A tyrosine on one of the target's helices marks this binding site, with a methionine and a serine on the neighboring turns and a beta strand alongside. The target is a polymerase beta nucleotidyltransferase domain-containing protein from the PVC group, possibly just one domain of it, and the binder is a nanobody. All structures and outcomes here are computed predictions, untested in the lab.

Target: MKDIIEKIKTAICDLEKTNGNILVFALFLREGLFDKWDIIVAASWLDSKKMDDYKIISSEIQKVLNDSEFLQFSRIVILDQDDPVVSFLQNLKTIKNGSYQEFSGEVLSNQFGFTIKRAYLLRSQKIDKTSSN

Starting nanobody: QVQLQESGGGLVQAGGSLRLSCTASGRTSILKEMGWFRQAPGKEREFVATVELSGGSTDYADSVKGRFTISRDNAKNTVYLQMNSLKPEDTAVYYCAAKLQIDYEPGDWWDYWGQGTQVTVSS

Predicted structure:
């Protein structure tokens, strides 16, 4: 998992250089999924209803992962920036550059209404803008 | 990247048969499903058939059930569409499509498409 995290950090940096800051980037292992992870991402330039935005994330993940690493992921979930989960993760821990934080699922499961076994938080930051959009 | 190449299209008399092939190349180990769509002149593209690459599960459009059979050869990274009892209404460009193993939250999406192969059924 450490090698995959280092590769995902590269993808996060490349996404930010091209598109702008990422508010939240996390990897969740949910109970009931075999050994597979969900990618959880939020940014002002992502829309949870636009399929092309999912392709932006998927393409960057494909660039940094080999086939066996890519197959450890089950889905991409885009959260809109006003989603309560985004503010919850931002208040839990700030992570801006080059680091990550592992959490036990207990910390997160109460927020989501389903069991999370393990999580990695790779980006968590507030971008304070006073205007909409 | 994955590239899809269709073959086997052509001209056939009504009641005849054709077999289409689609070969995938590139990062094929991250695909979960391949299928066929078709588009007739002046119509929207429509689903024809699909097969899951790991389990072999298939699905068909009602208009082709009992006449068309999708199959796969995972060793060759190839899916086939056996088309029997062809009708003039089956005339279309047939497209191969493939899905990645990763799901997108809002729905059903096909990540890769071939260039298409023409099937023409004369009366």

Numbering runs sequentially along each chain, without an antibody scheme. The nanobody's CDR3 loop follows the target's strand around Ile76 and reaches across to Met51, Tyr54 and Ser58, while CDR1 sits near Asp67. Each mutant is compared with the baseline, the best design so far.

What does p.Tyr112Pro do at the end of CDR3? Predicted stability is about the same, and the baseline stays. Tyr112 hydrogen-bonds to the target's Gln62, whereas proline makes no lasting contact. New contacts elsewhere, including binder Asp111 against target Lys55, may offset the loss.

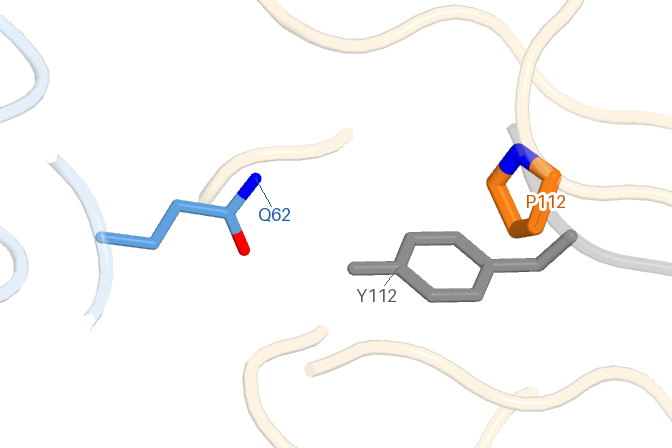
p.Tyr112Pro near Gln62, with the old side chain in gray, the new one in orange and target residues in blue. In every panel, a dashed line is a polar contact in that particular model; some don't hold up in repeat predictions, and the text doesn't count them.

How does p.Pro106Gly fare in the middle of CDR3? It is predicted to stabilize the complex and becomes the baseline. Proline rests against the target's Met51 and Tyr54; glycine instead makes a backbone hydrogen bond to Tyr54. Binder Leu100 also reaches target Gln62, and binder Asp103 meets Arg75. Removing the rigid ring may let the loop settle more closely.

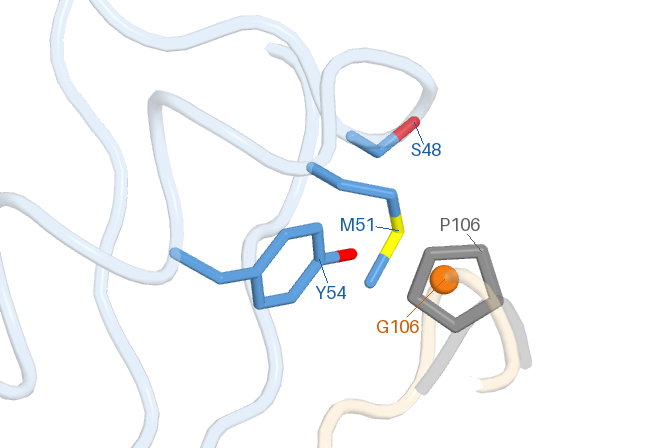
p.Pro106Gly with the target's Ser48, Met51 and Tyr54.

What about p.Gln101Asp, earlier in the loop? The prediction is a more stable complex, so this edit is carried forward too. Both side chains lie against the target's Leu71, which does not explain the gain. It may be indirect, since binder Leu100 now touches target Phe70 and binder Ser29 nestles against Asp67.

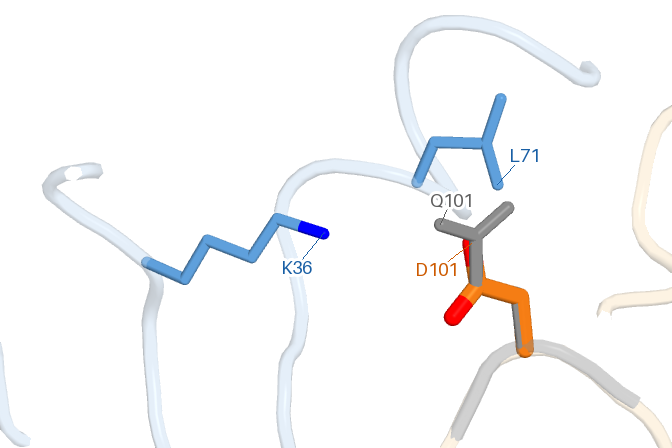
p.Gln101Asp with the target's Lys36 and Leu71.

Does p.Glu105Ala make a difference? Hardly any is predicted, and the baseline holds. In the current design, Glu105 forms a salt bridge with the target's Arg75. Alanine gives that up but keeps the backbone hydrogen bond to Ile76 and the contact with Val77, suggesting that the charge pair adds little.

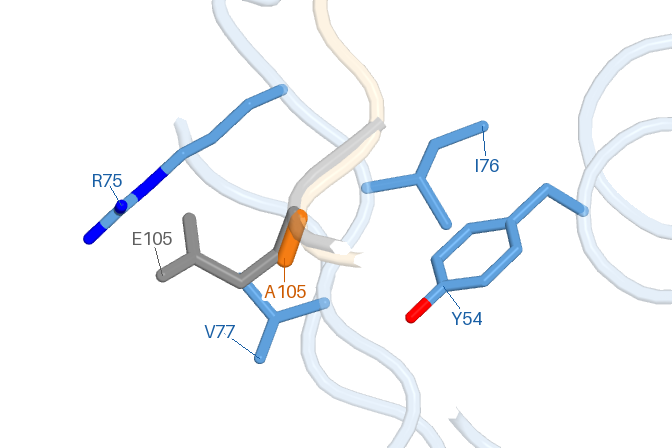
p.Glu105Ala with the target's Tyr54, Arg75, Ile76 and Val77.

What happens next door with p.Tyr104Phe? It is predicted to destabilize the complex greatly and is dropped. Tyr104 fits among the target's Met51, Tyr54, Ser58 and Ile76, hydrogen-bonding to Ser58. Phenylalanine touches the same residues but cannot make that bond, which points to the hydroxyl as the missing piece.

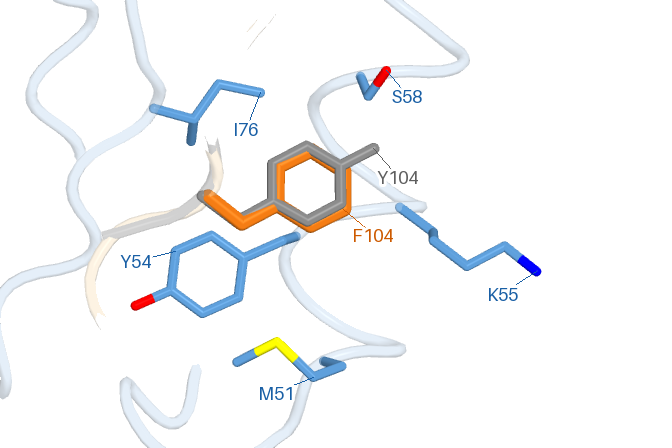
p.Tyr104Phe with the target's Met51, Tyr54, Lys55, Ser58 and Ile76.

And p.Tyr104Gln? Here too the predicted destabilization is large, leaving the baseline in place. Glutamine touches only the target's Tyr54 and makes no bond to Ser58. Polarity alone seems insufficient: tyrosine's ring probably both fills the space and aims the hydroxyl.

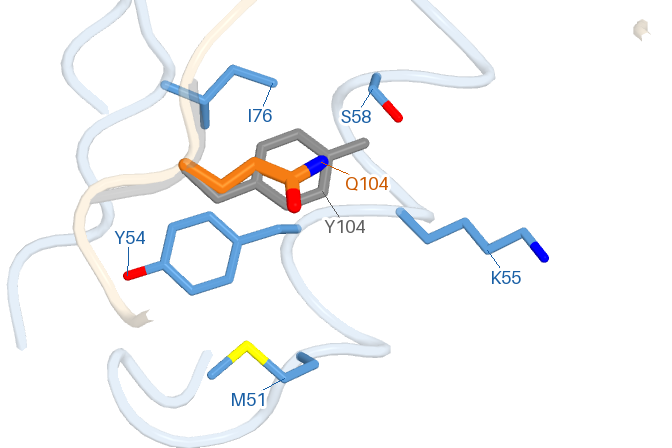
p.Tyr104Gln with the target's Met51, Tyr54, Lys55, Ser58 and Ile76.

Where does p.Trp109Tyr lead, further along CDR3? It is predicted to stabilize the complex and joins the baseline. Tryptophan leans on the target's Met51. Tyrosine keeps that contact, adds Lys55 and hydrogen-bonds to Asp52. Binder Asp111 also meets Lys55, though binder Ser29 eases away from Asp67. A ring with a polar tip seems well matched to this mixed greasy and charged patch.

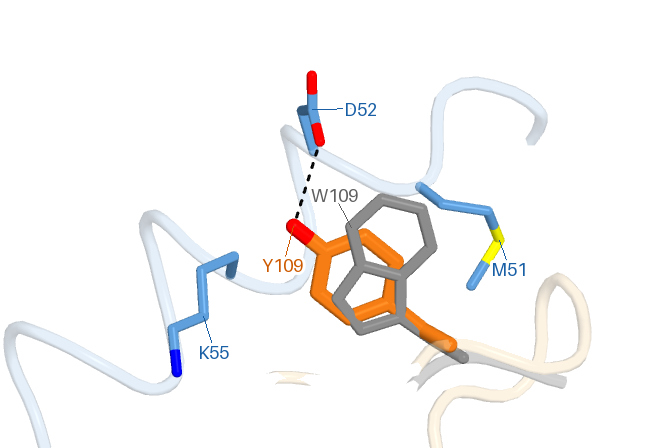
p.Trp109Tyr with the target's Met51, Asp52 and Lys55.

Over in CDR1, what comes of p.Ser29Asn? Predicted stability is essentially unchanged, so serine stays. Both residues hydrogen-bond to the target's Asp67, and the larger asparagine's extra contact with it brings no evident benefit.

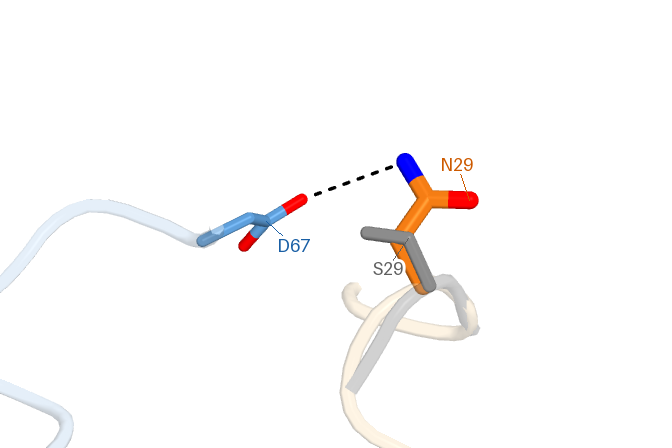
p.Ser29Asn beside the target's Asp67.

Back in CDR3, how does p.Asp103Ile compare? It is predicted to be neutral and is not kept. Like aspartate, isoleucine makes backbone hydrogen bonds with the target's Ser74 and Ile76 and lies against Arg75. Such strand-like pairing does not involve the side chain, which may explain the tolerance.

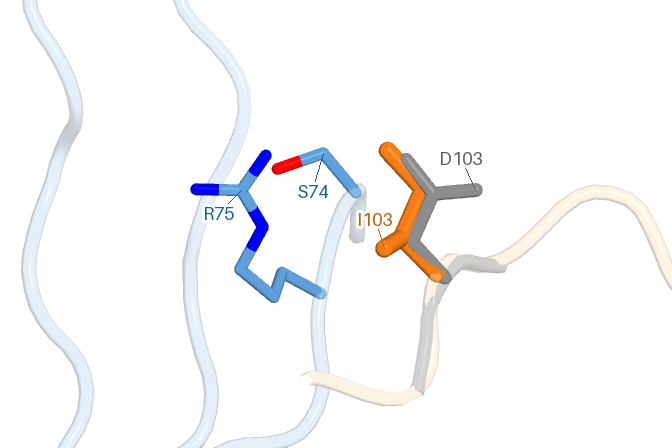
p.Asp103Ile with the target's Ser74 and Arg75.

Does reversing the charge with p.Asp103Lys matter? The prediction again stays level, and the baseline is retained. The backbone bonds and the contact with the target's Arg75 persist. Even a positive charge beside that arginine has no clear cost, so charge seems unimportant here.

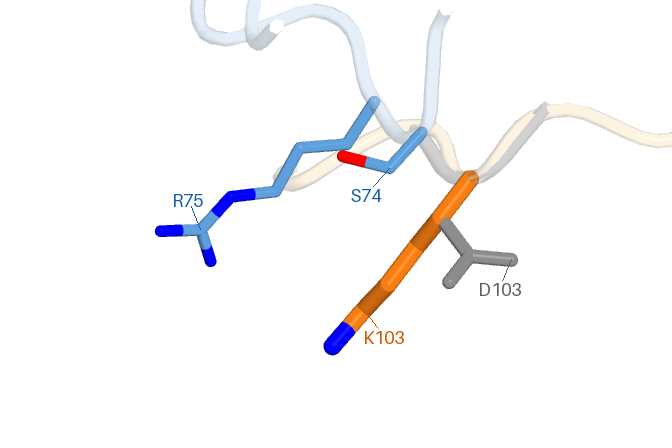
p.Asp103Lys with the target's Ser74 and Arg75.

What is the effect of p.Glu105Phe? This mutant is predicted to destabilize the complex and is set aside. Phenylalanine keeps the backbone bond to the target's Ile76 and touches Arg75 and Val77, but loses the salt bridge. Since alanine loses it too without penalty, the bulky ring is the likelier cause.

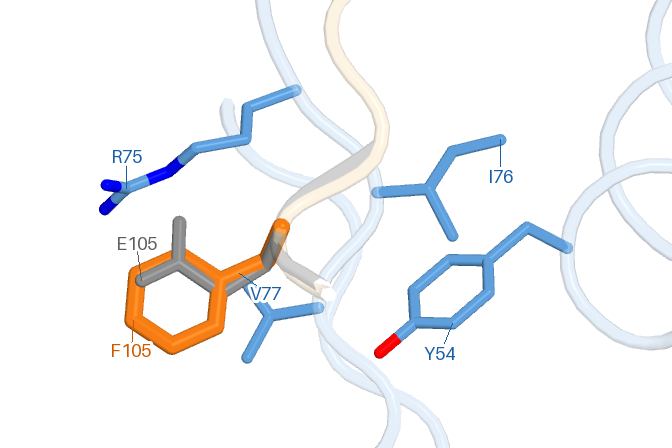
p.Glu105Phe with the target's Tyr54, Arg75, Ile76 and Val77.

How about p.Asp103Val? No real change is predicted, and aspartate remains. Valine preserves the pairing with the target's Ser74 and Ile76 and the contact with Arg75, consistent with a position that works through its backbone.

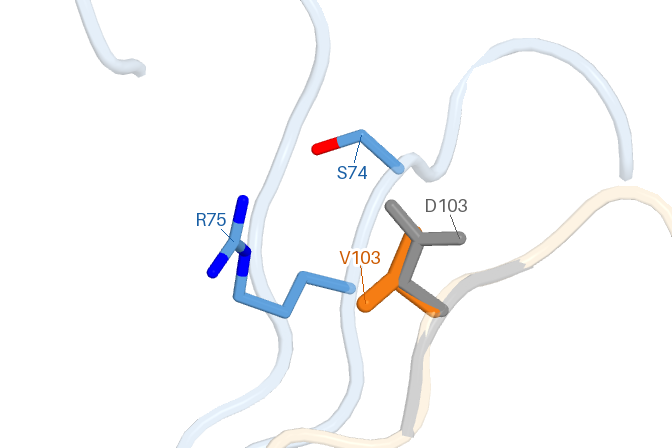
p.Asp103Val with the target's Ser74 and Arg75.

What does p.Arg27Gly do in CDR1? It is predicted to destabilize the complex, so arginine stays. Arg27 forms a salt bridge with the target's Asp67 and hydrogen-bonds to the backbone of Gln62 and Leu65. Glycine merely grazes Asp67, and losing that polar anchor probably accounts for the result.

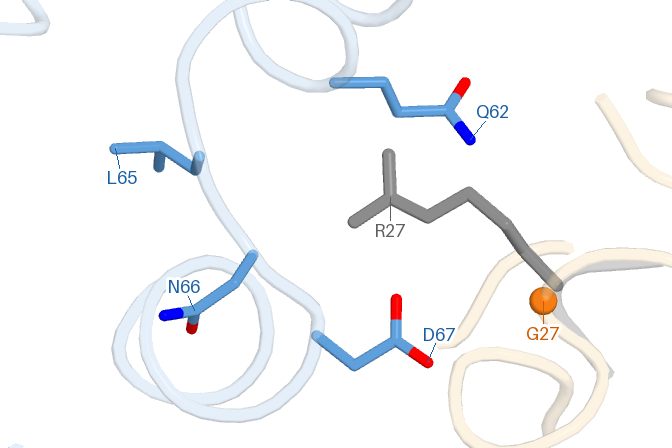
p.Arg27Gly with the target's Gln62, Leu65, Asn66 and Asp67.

How does p.Tyr104Phe behave now that the binder carries Tyr109? It is still predicted to destabilize the complex, plainly though less severely, and is again discarded. The ring keeps its target neighbors and adds Lys55, but the Ser58 bond is absent, and binder Asp111 loses contact with Lys55.

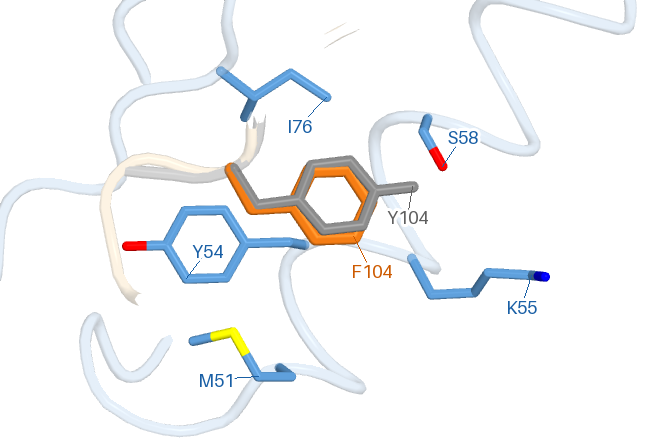
p.Tyr104Phe in the Tyr109 design, with the target's Met51, Tyr54, Lys55, Ser58 and Ile76.

And p.Tyr104Leu? A large destabilization is predicted, and the baseline stands. Leucine reaches the target's Met51, Tyr54 and Ile76, but not Ser58. The effects spread: binder Tyr109 loses its bond to Asp52, and binder Leu100 and Asp111 leave Phe70 and Lys55. Tyr104 may therefore help hold the whole loop in position.

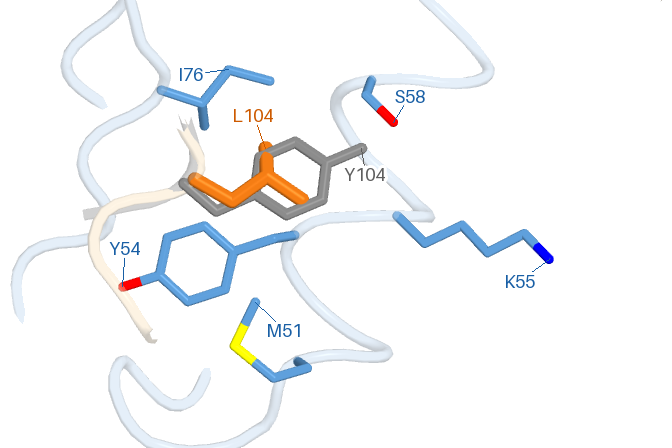
p.Tyr104Leu with the target's Met51, Tyr54, Lys55, Ser58 and Ile76.

What follows from p.Gly107Glu in mid-CDR3? The complex is predicted to be less stable, and glycine is kept. Glutamate presses against the target's Met51, which glycine only brushes, but binder Tyr104 loses its own contact there. The backbone bond to target Tyr54 shifts from binder Gly106 to Glu105, and binder Ile30 leaves Leu71. The added side chain apparently disturbs the loop's fit.

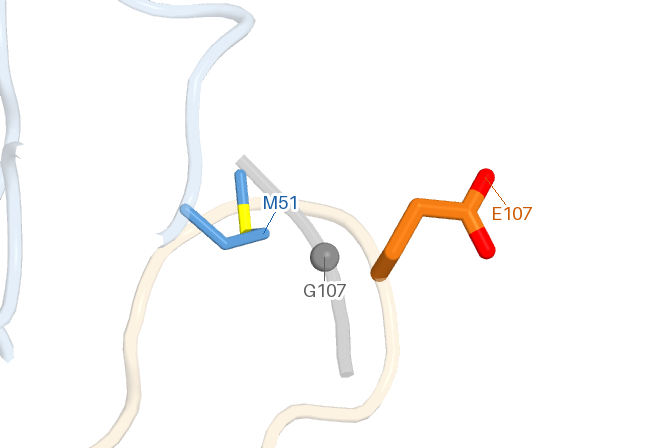
p.Gly107Glu beside the target's Met51.

The best design overall is p.Gln101Asp + p.Pro106Gly + p.Trp109Tyr. It is predicted to form a far more stable complex than the starting nanobody, with a confidently modelled interface.

Final nanobody: QVQLQESGGGLVQAGGSLRLSCTASGRTSILKEMGWFRQAPGKEREFVATVELSGGSTDYADSVKGRFTISRDNAKNTVYLQMNSLKPEDTAVYYCAAKLDIDYEGGDYWDYWGQGTQVTVSS

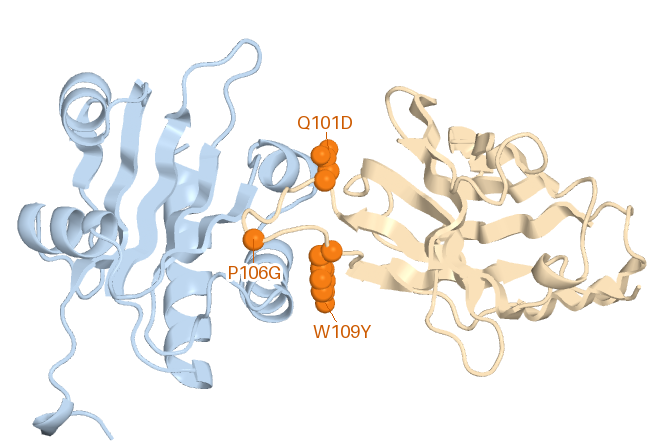
The final complex, with the target in pale blue, the binder in pale orange and side chains that differ from the start as orange spheres.

So what does this target want? Above all, the predictions favor tyrosine at binder position 104, with its ring among the target's Met51, Tyr54 and Ile76 and its hydroxyl on Ser58. They also favor tyrosine at 109 to reach target Asp52 and Lys55, arginine at 27 to engage Asp67, glycines at 106 and 107, and aspartate over glutamine at 101. Binder Ile30 and Ile102 supply hydrophobic contact around target Phe70, though neither was varied.

Binder positions 103 and 105 pair with the target through their backbones. Position 103 accepts charged or hydrophobic side chains, and 105 accepts glutamate or alanine, while 29 and 112 each tolerate the replacement tried. The predictions argue against replacing Tyr104, stripping away the Arg27 side chain, or placing a bulky ring at 105 or glutamate at 107.